# Tuning a helical minibinder against an intein splicing domain

The starting design is a 94-residue helical minibinder that lays its third helix across several strands and loops of its target, an intein C-terminal splicing domain-containing protein from Bacillota. Every structure and outcome here is computed, and nothing has been measured.

Target sequence: MELKYNELLQNLRERKFTFTITGIDGTKYENLSIDIPSYHDTAILFHNCKRPDGSTLRGVFSITPSNLIKAELKDNAAGIIVETTQGIYDIKFSL

Starting design: MSLIEEFKEKVKELPKASEEKIESLLDAIENSSSPKQVLEVLHALASKVFGATKEQVKELKEIMKKIMEEFGIDINDPKADKEKLKKIVDKMRQ

Predicted structure:
């Protein structure tokens, strides 16, 4: 099921998740976590995500209305695939 | 006073401003893919992280538009000139 930006925001705000980001150059950051993203009508911001080993990936990733290409809810609502102009987020909801 | 110095001073005046938060804002601007995304991340961070009022957010966005125009960025361009954005952010870090 395809999600608009506001629906994506609402789905993320309600759940805990991990995520994998694949950049347009093929760079991949696997199984990142974050305690609390910054959620706003104009941006979802992922500051200083944590790698699985507990180390911090310094920097920021953002999903905004202007960079969002497509967001699709996975089967059984297990996660979301988000395509952006800057890369693809594979979001997996936690139990 | 330059537009860049005006922007820096107004961000520092925000209720929850800190050096760490300012660096996060500058990183978000520098990593934006379009001028519209610059304004979107600025809006979100100013309101959510810095505690700006609606009026303060509007003012910061107007100053940032003027800065981008001063550096030759077309606000309506669907893609950001990454070198010009980096130049803006570098000057803000000085």
């Amino acid at each position: 099921m395809e999600l608009k930006y506001n629906e994506l925001l609402q789905n993320l705000r309600e759940r805990k998740f991990t995520f994998t980001i694949t950049g347009i150059d093929g760079t991949k950051y696997e199984n990142l976590s974050i305690d609390i993203p910054s959620y706003h009508d104009t941006a979802i911001l992922f500051h200083n995500c944590k790698r699985p080993d507990g180390s911090t990936l310094r920097g920021v990733f953002s999903i905004t209305p202007s960079n969002l290409i497509k967001a699709e809810l996975k089967d059984n609502a297990a996660g979301i695939i988000v395509e952006t102009t800057q890369g693809i987020y594979d979001i997996k909801f936690s139990l | 006073m330059s537009l860049i110095e005006e922007f820096k001073e107004k961000v520092k005046e925000l209720p929850k401003a800190s050096e760490e938060k300012i660096e996060s804002l500058l990183d978000a601007i520098e990593n934006s893919s379009s001028p519209k995304q610059v304004l979107e991340v600025l809006h979100a961070l100013a309101s959510k992280v810095f505690g700006a009022t609606k009026e303060q957010v509007k003012e910061l966005k107007e100053i940032m538009k003027k800065i981008m125009e001063e550096f030759g960025i077309d606000i309506n361009d669907p893609k950001a000139d990454k070198e010009k954005l980096k130049k803006i952010v570098d000057k803000m870090r000085q």

In the loop before helix 3, the binder's Ser33 hydrogen-bonds to target Thr85, while the backbone of nearby Asn31 bonds to target Gln86. On the helix itself, Lys36, Gln37 and Glu40 face the target's loop from Thr64 to Asn67. Further along, the binder's Ala44, Ser47 and Lys48 gather around target His40.

Each trial mutates the parent sequence, meaning the best design so far, and is compared with it.

## Helix 3 and the target's polar loops

Trial 1 puts serine in place of the binder's Gln37 and arginine in place of Glu40. Gln37 hydrogen-bonds to target Ser62 and Gln86, while Glu40 bonds to target Thr42, Thr64 and Ser66. The variant scores far below the parent, and no reliable binding pose emerges. Shortening one side chain and reversing the other's charge probably dismantles this network, though their effects cannot be separated.

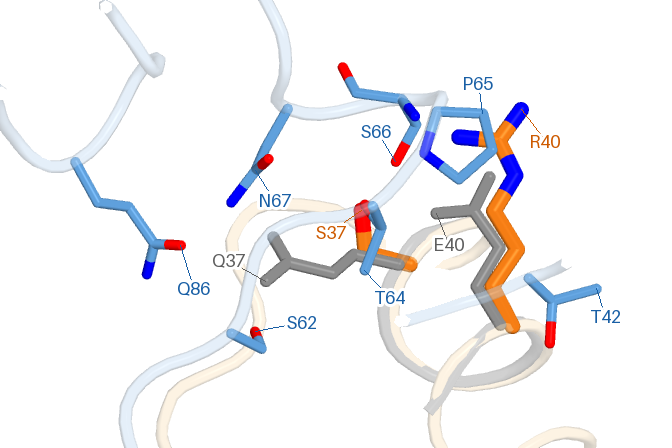
Ser37 and Arg40 overlaid on the parent's pose near target Thr42, Ser62, Thr64, Ser66 and Gln86, with old side chains gray, new ones orange and target residues blue. Throughout, dashed lines are the polar contacts of just the one model drawn; the description keeps to bonds found in a majority of the models.

Trial 2 places isoleucine at both Glu40 and Val41 of the binder. The valine only grazes target Ala43, Leu45, Ser62 and Thr64. Predicted binding is sharply reduced, and the binder's placement becomes uncertain. Isoleucine cannot reproduce the glutamate's side-chain hydrogen bonds, a plausible cause, but the extra bulk at 41 may also matter.

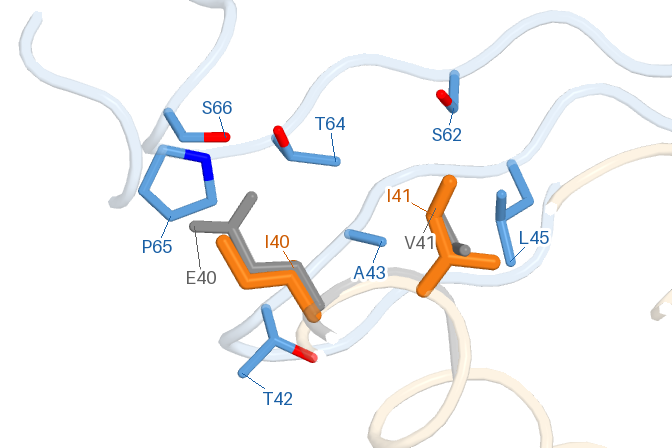
Ile40 and Ile41 overlaid on the parent's pose, with target Thr42, Leu45, Thr64 and Ser66.

## The C-terminal part of helix 3

Trial 3 brings glycine in place of Lys16, a binder loop residue with no consistent target contact, and isoleucine in place of the binder's Leu45, which rests against the target's own Leu45. The pair scores above the parent, and both mutations are carried forward. Ile45 keeps the hydrophobic contact, Gly16 stays off the interface, and the binder's Ser24 gains a hydrogen bond to target His47. A better nonpolar fit or a more relaxed loop could be responsible, so neither mutation can take the credit alone.

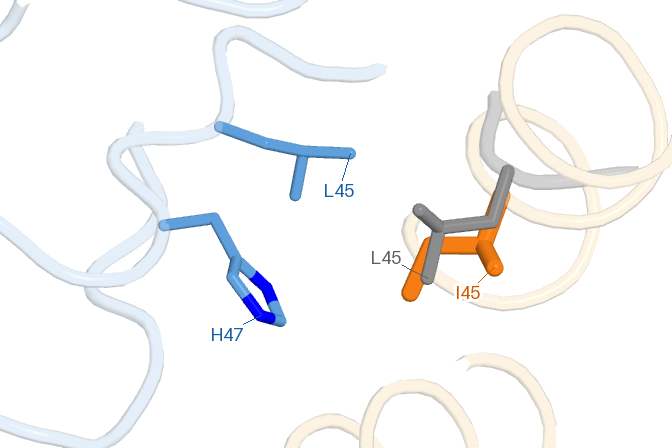
Isoleucine in place of the binder's Leu45, beside target Leu45 and His47.

In trial 4, alanine takes the place of the binder's Ser47, which in this parent only brushes target His40. The mutation is predicted to stabilize the complex and joins the parent sequence. Ala47 touches His40 just as lightly, and the bond from Ser24 to target His47 disappears. The contacts do not explain the gain, although alanine's strong preference for helices may contribute.

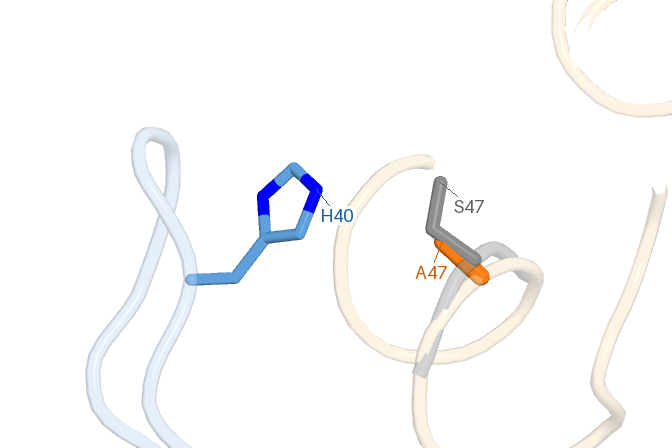
Alanine in place of Ser47, beside target His40.

Trial 5 tries arginine in place of the binder's Lys48, which lies against target His40. Despite the conserved charge, the variant scores far below the parent. Arg48 still meets His40 and adds a hydrogen bond to the backbone of target Tyr39, so the contacts offer no reason for the drop. An extra modelled bond does not guarantee a better design.

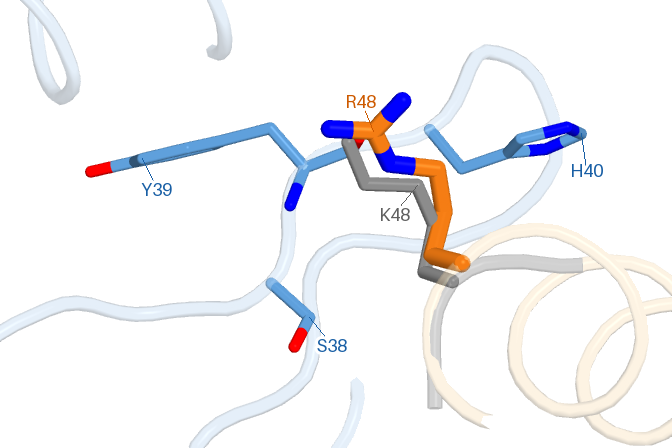
Arginine in place of Lys48, with target Ser38, Tyr39 and His40.

## The start of helix 3 and the loop before it

Trial 6 puts lysine in place of the binder's Glu40, which packs among target Thr42, Thr64 and Ser66 and bonds to both the side chain and backbone of Ser66. This is predicted to destabilize the complex severely, leaving no dependable pose. A carboxylate can accept hydrogen bonds from hydroxyls and backbone amides, whereas lysine's charged amine only donates them, which likely makes it a poor partner here.

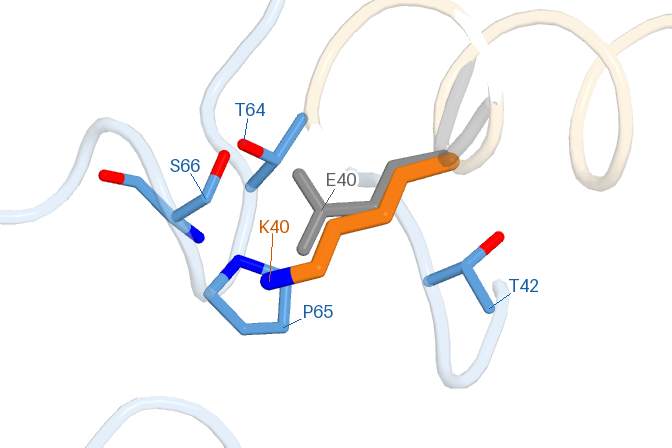
Lysine in place of Glu40, overlaid on the parent's pose with target Thr42, Thr64 and Ser66.

Trial 7 tests isoleucine in place of Glu40 on its own, against the same target threonines and serine. Predicted binding is greatly reduced, with no settled pose. This mutation is therefore enough to produce a drop like that of trial 2, and it suggests that avoiding a positive charge is insufficient: the site seems to need the glutamate's hydrogen bonds.

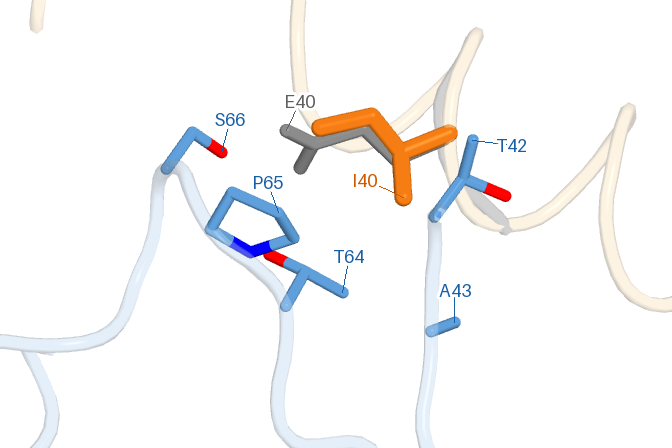
Isoleucine in place of Glu40, overlaid on the parent's pose with target Thr42, Ala43, Thr64 and Ser66.

Trial 8 substitutes alanine for the binder's loop residues Ser32 and Ser34, which lightly touch target Gln86 and Ser66, respectively. The result scores below the parent. Ala32 keeps its faint contact and Ala34 has no lasting one. Elsewhere, the binder's Glu20 gains a bond to target Asn48, and Gln37 and Ala44 add packing. Serines often cap helices and steady turns, so the cost may lie in the binder's own shape.

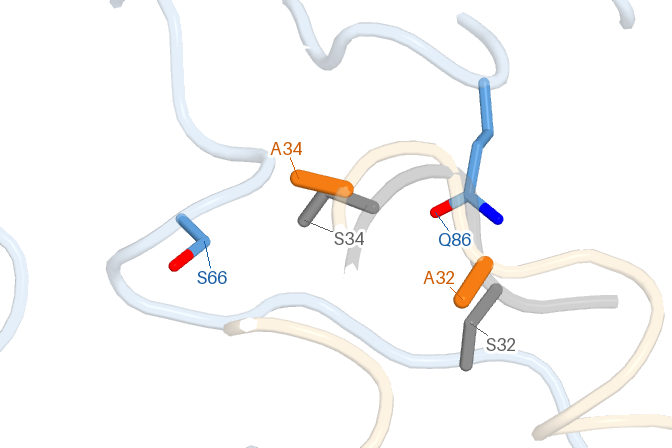
Alanines in place of Ser32 and Ser34, with target Ser66 and Gln86.

Trial 9 sets tyrosine in place of the binder's Gln37, which bridges target Ser62 and Gln86 and leans on Asn67. The mutation is predicted to destabilize the complex strongly, and the binder finds no trustworthy pose. Tyrosine has a hydroxyl, but its rigid ring probably cannot reproduce the bonding geometry of a slender, flexible amide.

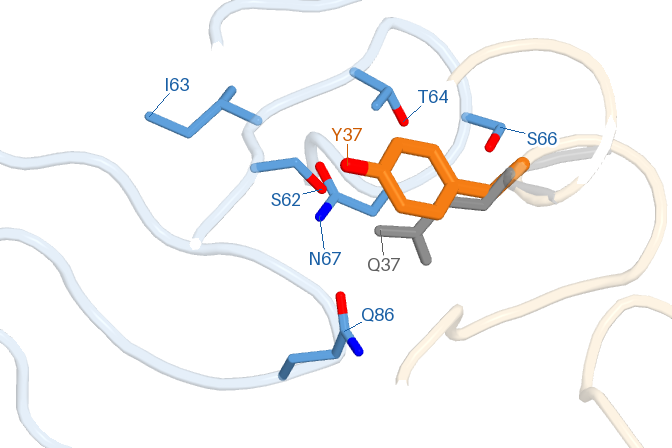
Tyrosine in place of Gln37, overlaid on the parent's pose with target Ser62, Thr64, Asn67 and Gln86.

## Along the binding face

Trial 10 has glutamine in place of the binder's Val41, which makes only glancing contact with target Ser62 and Thr64. Predicted binding is essentially unchanged, and the parent keeps valine. Gln41 packs against Ser62 and hydrogen-bonds to it, while Gln37 loses its own bond to that serine. One bond appears to be traded for another. New bonds from the binder's Glu20 to target His47 and Asn48 bring no evident net benefit.

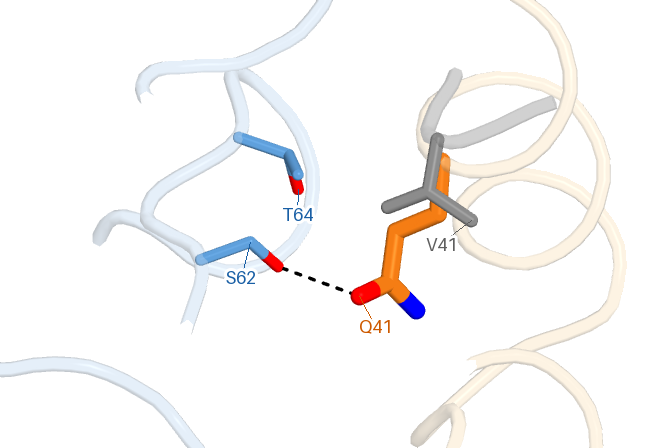
Glutamine in place of Val41, with target Ser62 and Thr64.

Trial 11 introduces threonine in place of the binder's Ala44, which nestles against target His40 and Ala43 and bonds through its backbone to Thr42. The variant scores far below the parent and cannot be positioned with confidence. Where the backbone comes this close to the target, there is probably little room for a branched side chain, and threonine also suits helices less well.

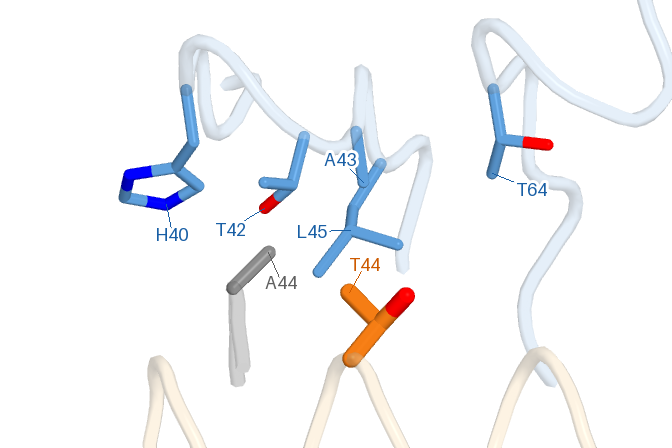
Threonine in place of Ala44, with target His40, Thr42 and Ala43.

With trial 12, tyrosine stands in place of the binder's Glu40, the partner of target Thr42, Thr64 and Ser66. Predicted binding is steeply reduced, and the pose is unresolved. A single hydroxyl on a bulky ring seems unable to replace the carboxylate.

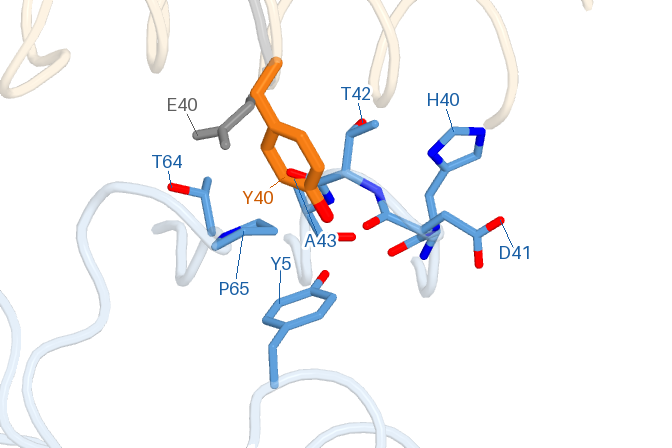
Tyrosine in place of Glu40, overlaid on the parent's pose with target His40, Thr42, Thr64 and Pro65.

Trial 13 puts alanine in place of the binder's Val49, which skims target Ser38 and His47. This small mutation is predicted to destabilize the complex greatly. Ala49 has no persistent target contact, and the distant Gln37 gives up its bonds to target Ser62 and Gln86 for one to Thr64. Valine may help hold the helix in position, an influence its slight contacts would not reveal.

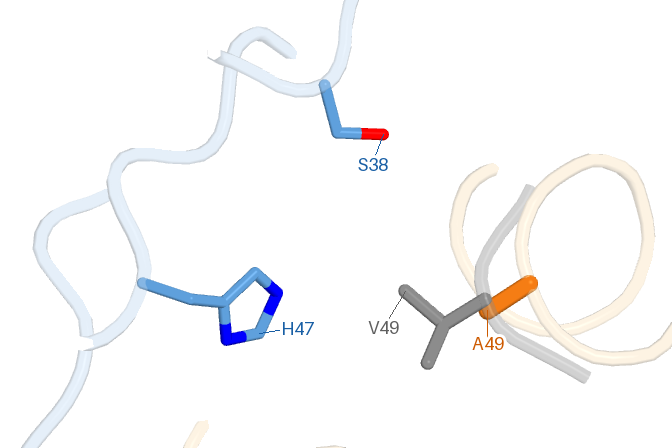
Alanine in place of Val49, with target Ser38 and His47.

Trial 14 combines isoleucine in place of the binder's Glu20, on helix 2, with leucine in place of Val41. The glutamate just reaches target Asn48, and the valine just reaches Ser62 and Thr64. Together they score far below the parent, without a credible pose. Size alone is an unlikely explanation at 41, since glutamine is tolerated. Leucine's branched, nonpolar shape or the loss of Glu20 could be responsible.

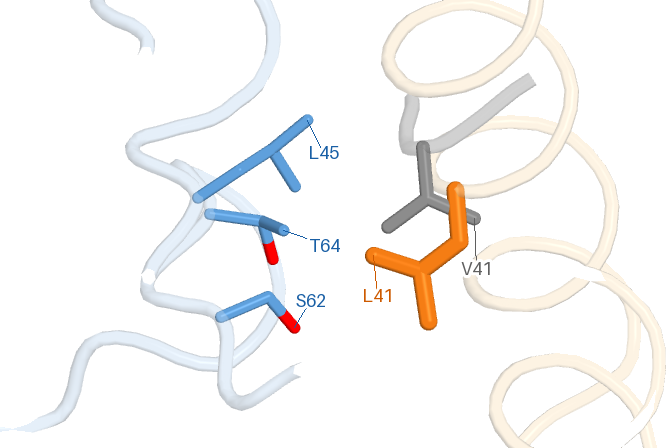
Leucine in place of Val41, with target Leu45, Ser62 and Thr64.

Trial 15 uses phenylalanine in place of the binder's Gln37, the link between target Ser62 and Gln86. Predicted binding is heavily reduced, and no clear pose forms. As with tyrosine, a ring probably fits this polar site badly, and this one has no hydroxyl to offer.

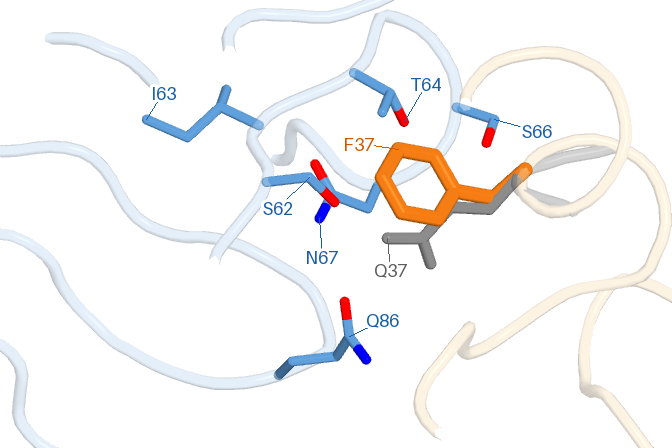
Phenylalanine in place of Gln37, overlaid on the parent's pose with target Ser62, Thr64, Asn67 and Gln86.

In trial 16, histidine goes in place of the binder's Glu40, amid target Thr42, Thr64 and Ser66. The variant scores far below the parent, with its placement in doubt. Histidine can hydrogen-bond, but lacks glutamate's negative charge and paired oxygens, so polarity alone appears insufficient.

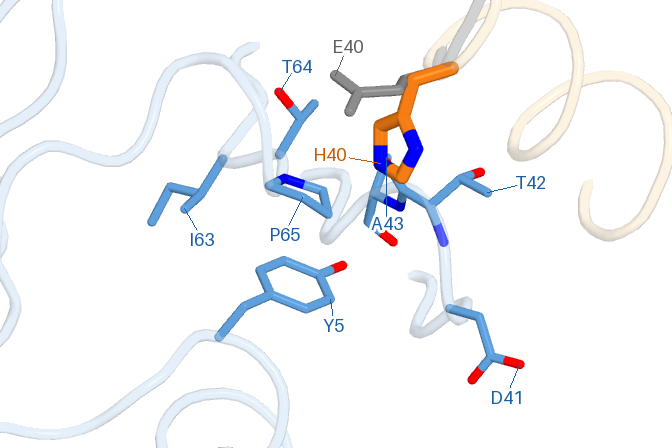
Histidine in place of Glu40, overlaid on the parent's pose with target Thr42, Ala43, Thr64 and Pro65.

Trial 17 pairs leucine in place of the binder's Lys36, which rests on target Ser66, with proline in place of Ala44, next to target His40, Thr42 and Ala43. The combination is predicted to destabilize the complex severely and yields no convincing pose. Proline is the likelier cause because it disrupts helical backbones, but neither mutation is tested alone.

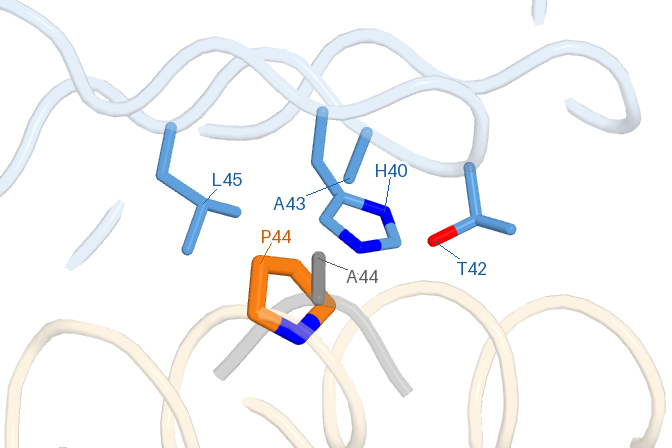
Proline in place of Ala44, with target His40, Thr42 and Ala43.

## Helices 2 and 3 against the target's strands

Trial 18 places tyrosine at the binder's Ser24, on helix 2, where the serine scarcely reaches target His47 and Val60. Predicted binding is improved, and the mutation enters the parent sequence. Tyr24 packs against both residues and hydrogen-bonds to target Ser38, while Gln37 regains packing with Thr64. The ring likely fills space that serine leaves open, with its hydroxyl finding a polar partner beyond.

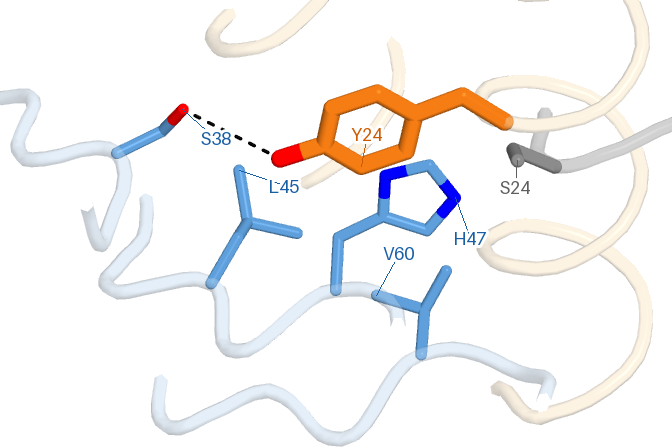
Tyrosine in place of Ser24, with target Ser38, His47 and Val60.

Trial 19 puts leucine in place of the binder's Gln37, bonded to target Ser62 and Gln86, and asparagine in place of His43, which packs against target His40 and Thr42. The variant scores far below the parent, and its pose is unreliable. Losing the glutamine's amide fits the earlier results at 37, though the mutation at 43 may add to the damage.

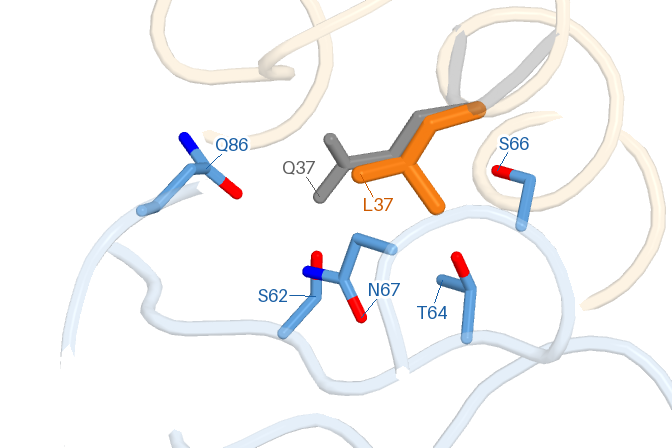
Leucine in place of Gln37, overlaid on the parent's pose with target Ser62, Thr64, Asn67 and Gln86.

## What this target wants from a binder

The best design comes from trial 18 and carries Gly16, Tyr24, Ile45 and Ala47. It scores far above the starting design, and its interface is predicted with confidence.

Final design: MSLIEEFKEKVKELPGASEEKIEYLLDAIENSSSPKQVLEVLHAIAAKVFGATKEQVKELKEIMKKIMEEFGIDINDPKADKEKLKKIVDKMRQ

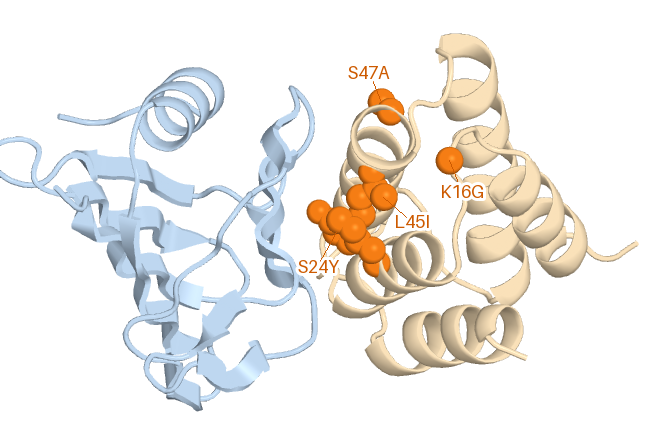
The final complex, with the target pale blue, the binder pale orange and side chains that differ from the start as orange spheres.

The predictions favor a precise polar core on the binder's helix 3: glutamate at 40 for target Thr42, Thr64 and Ser66, and glutamine at 37 for target Ser62 and Gln86. They also favor a small alanine at 44, close against target His40 and Ala43. Beside this core, the modelled binder uses Asn31 and Ser33 to hold target Thr85 and Gln86, and Val41 and Ile45 to cover target Leu45, although glutamine does about as well at 41.

Around the edges, the predictions prefer tyrosine at binder position 24, reaching target Ser38, His47 and Val60, along with alanine at 47, valine at 49 and the serines at 32 and 34 kept as a pair. Lysine is favored over arginine at 48, even though it sits near the like charge of target Arg13 in the final model.

They argue against positive, nonpolar or ring-bearing side chains at 40, aromatics at 37, branching at 44 and trimming Val49. Added bulk is favored where helix 2 leaves a gap, while the closely fitted polar contacts of helix 3 are best preserved.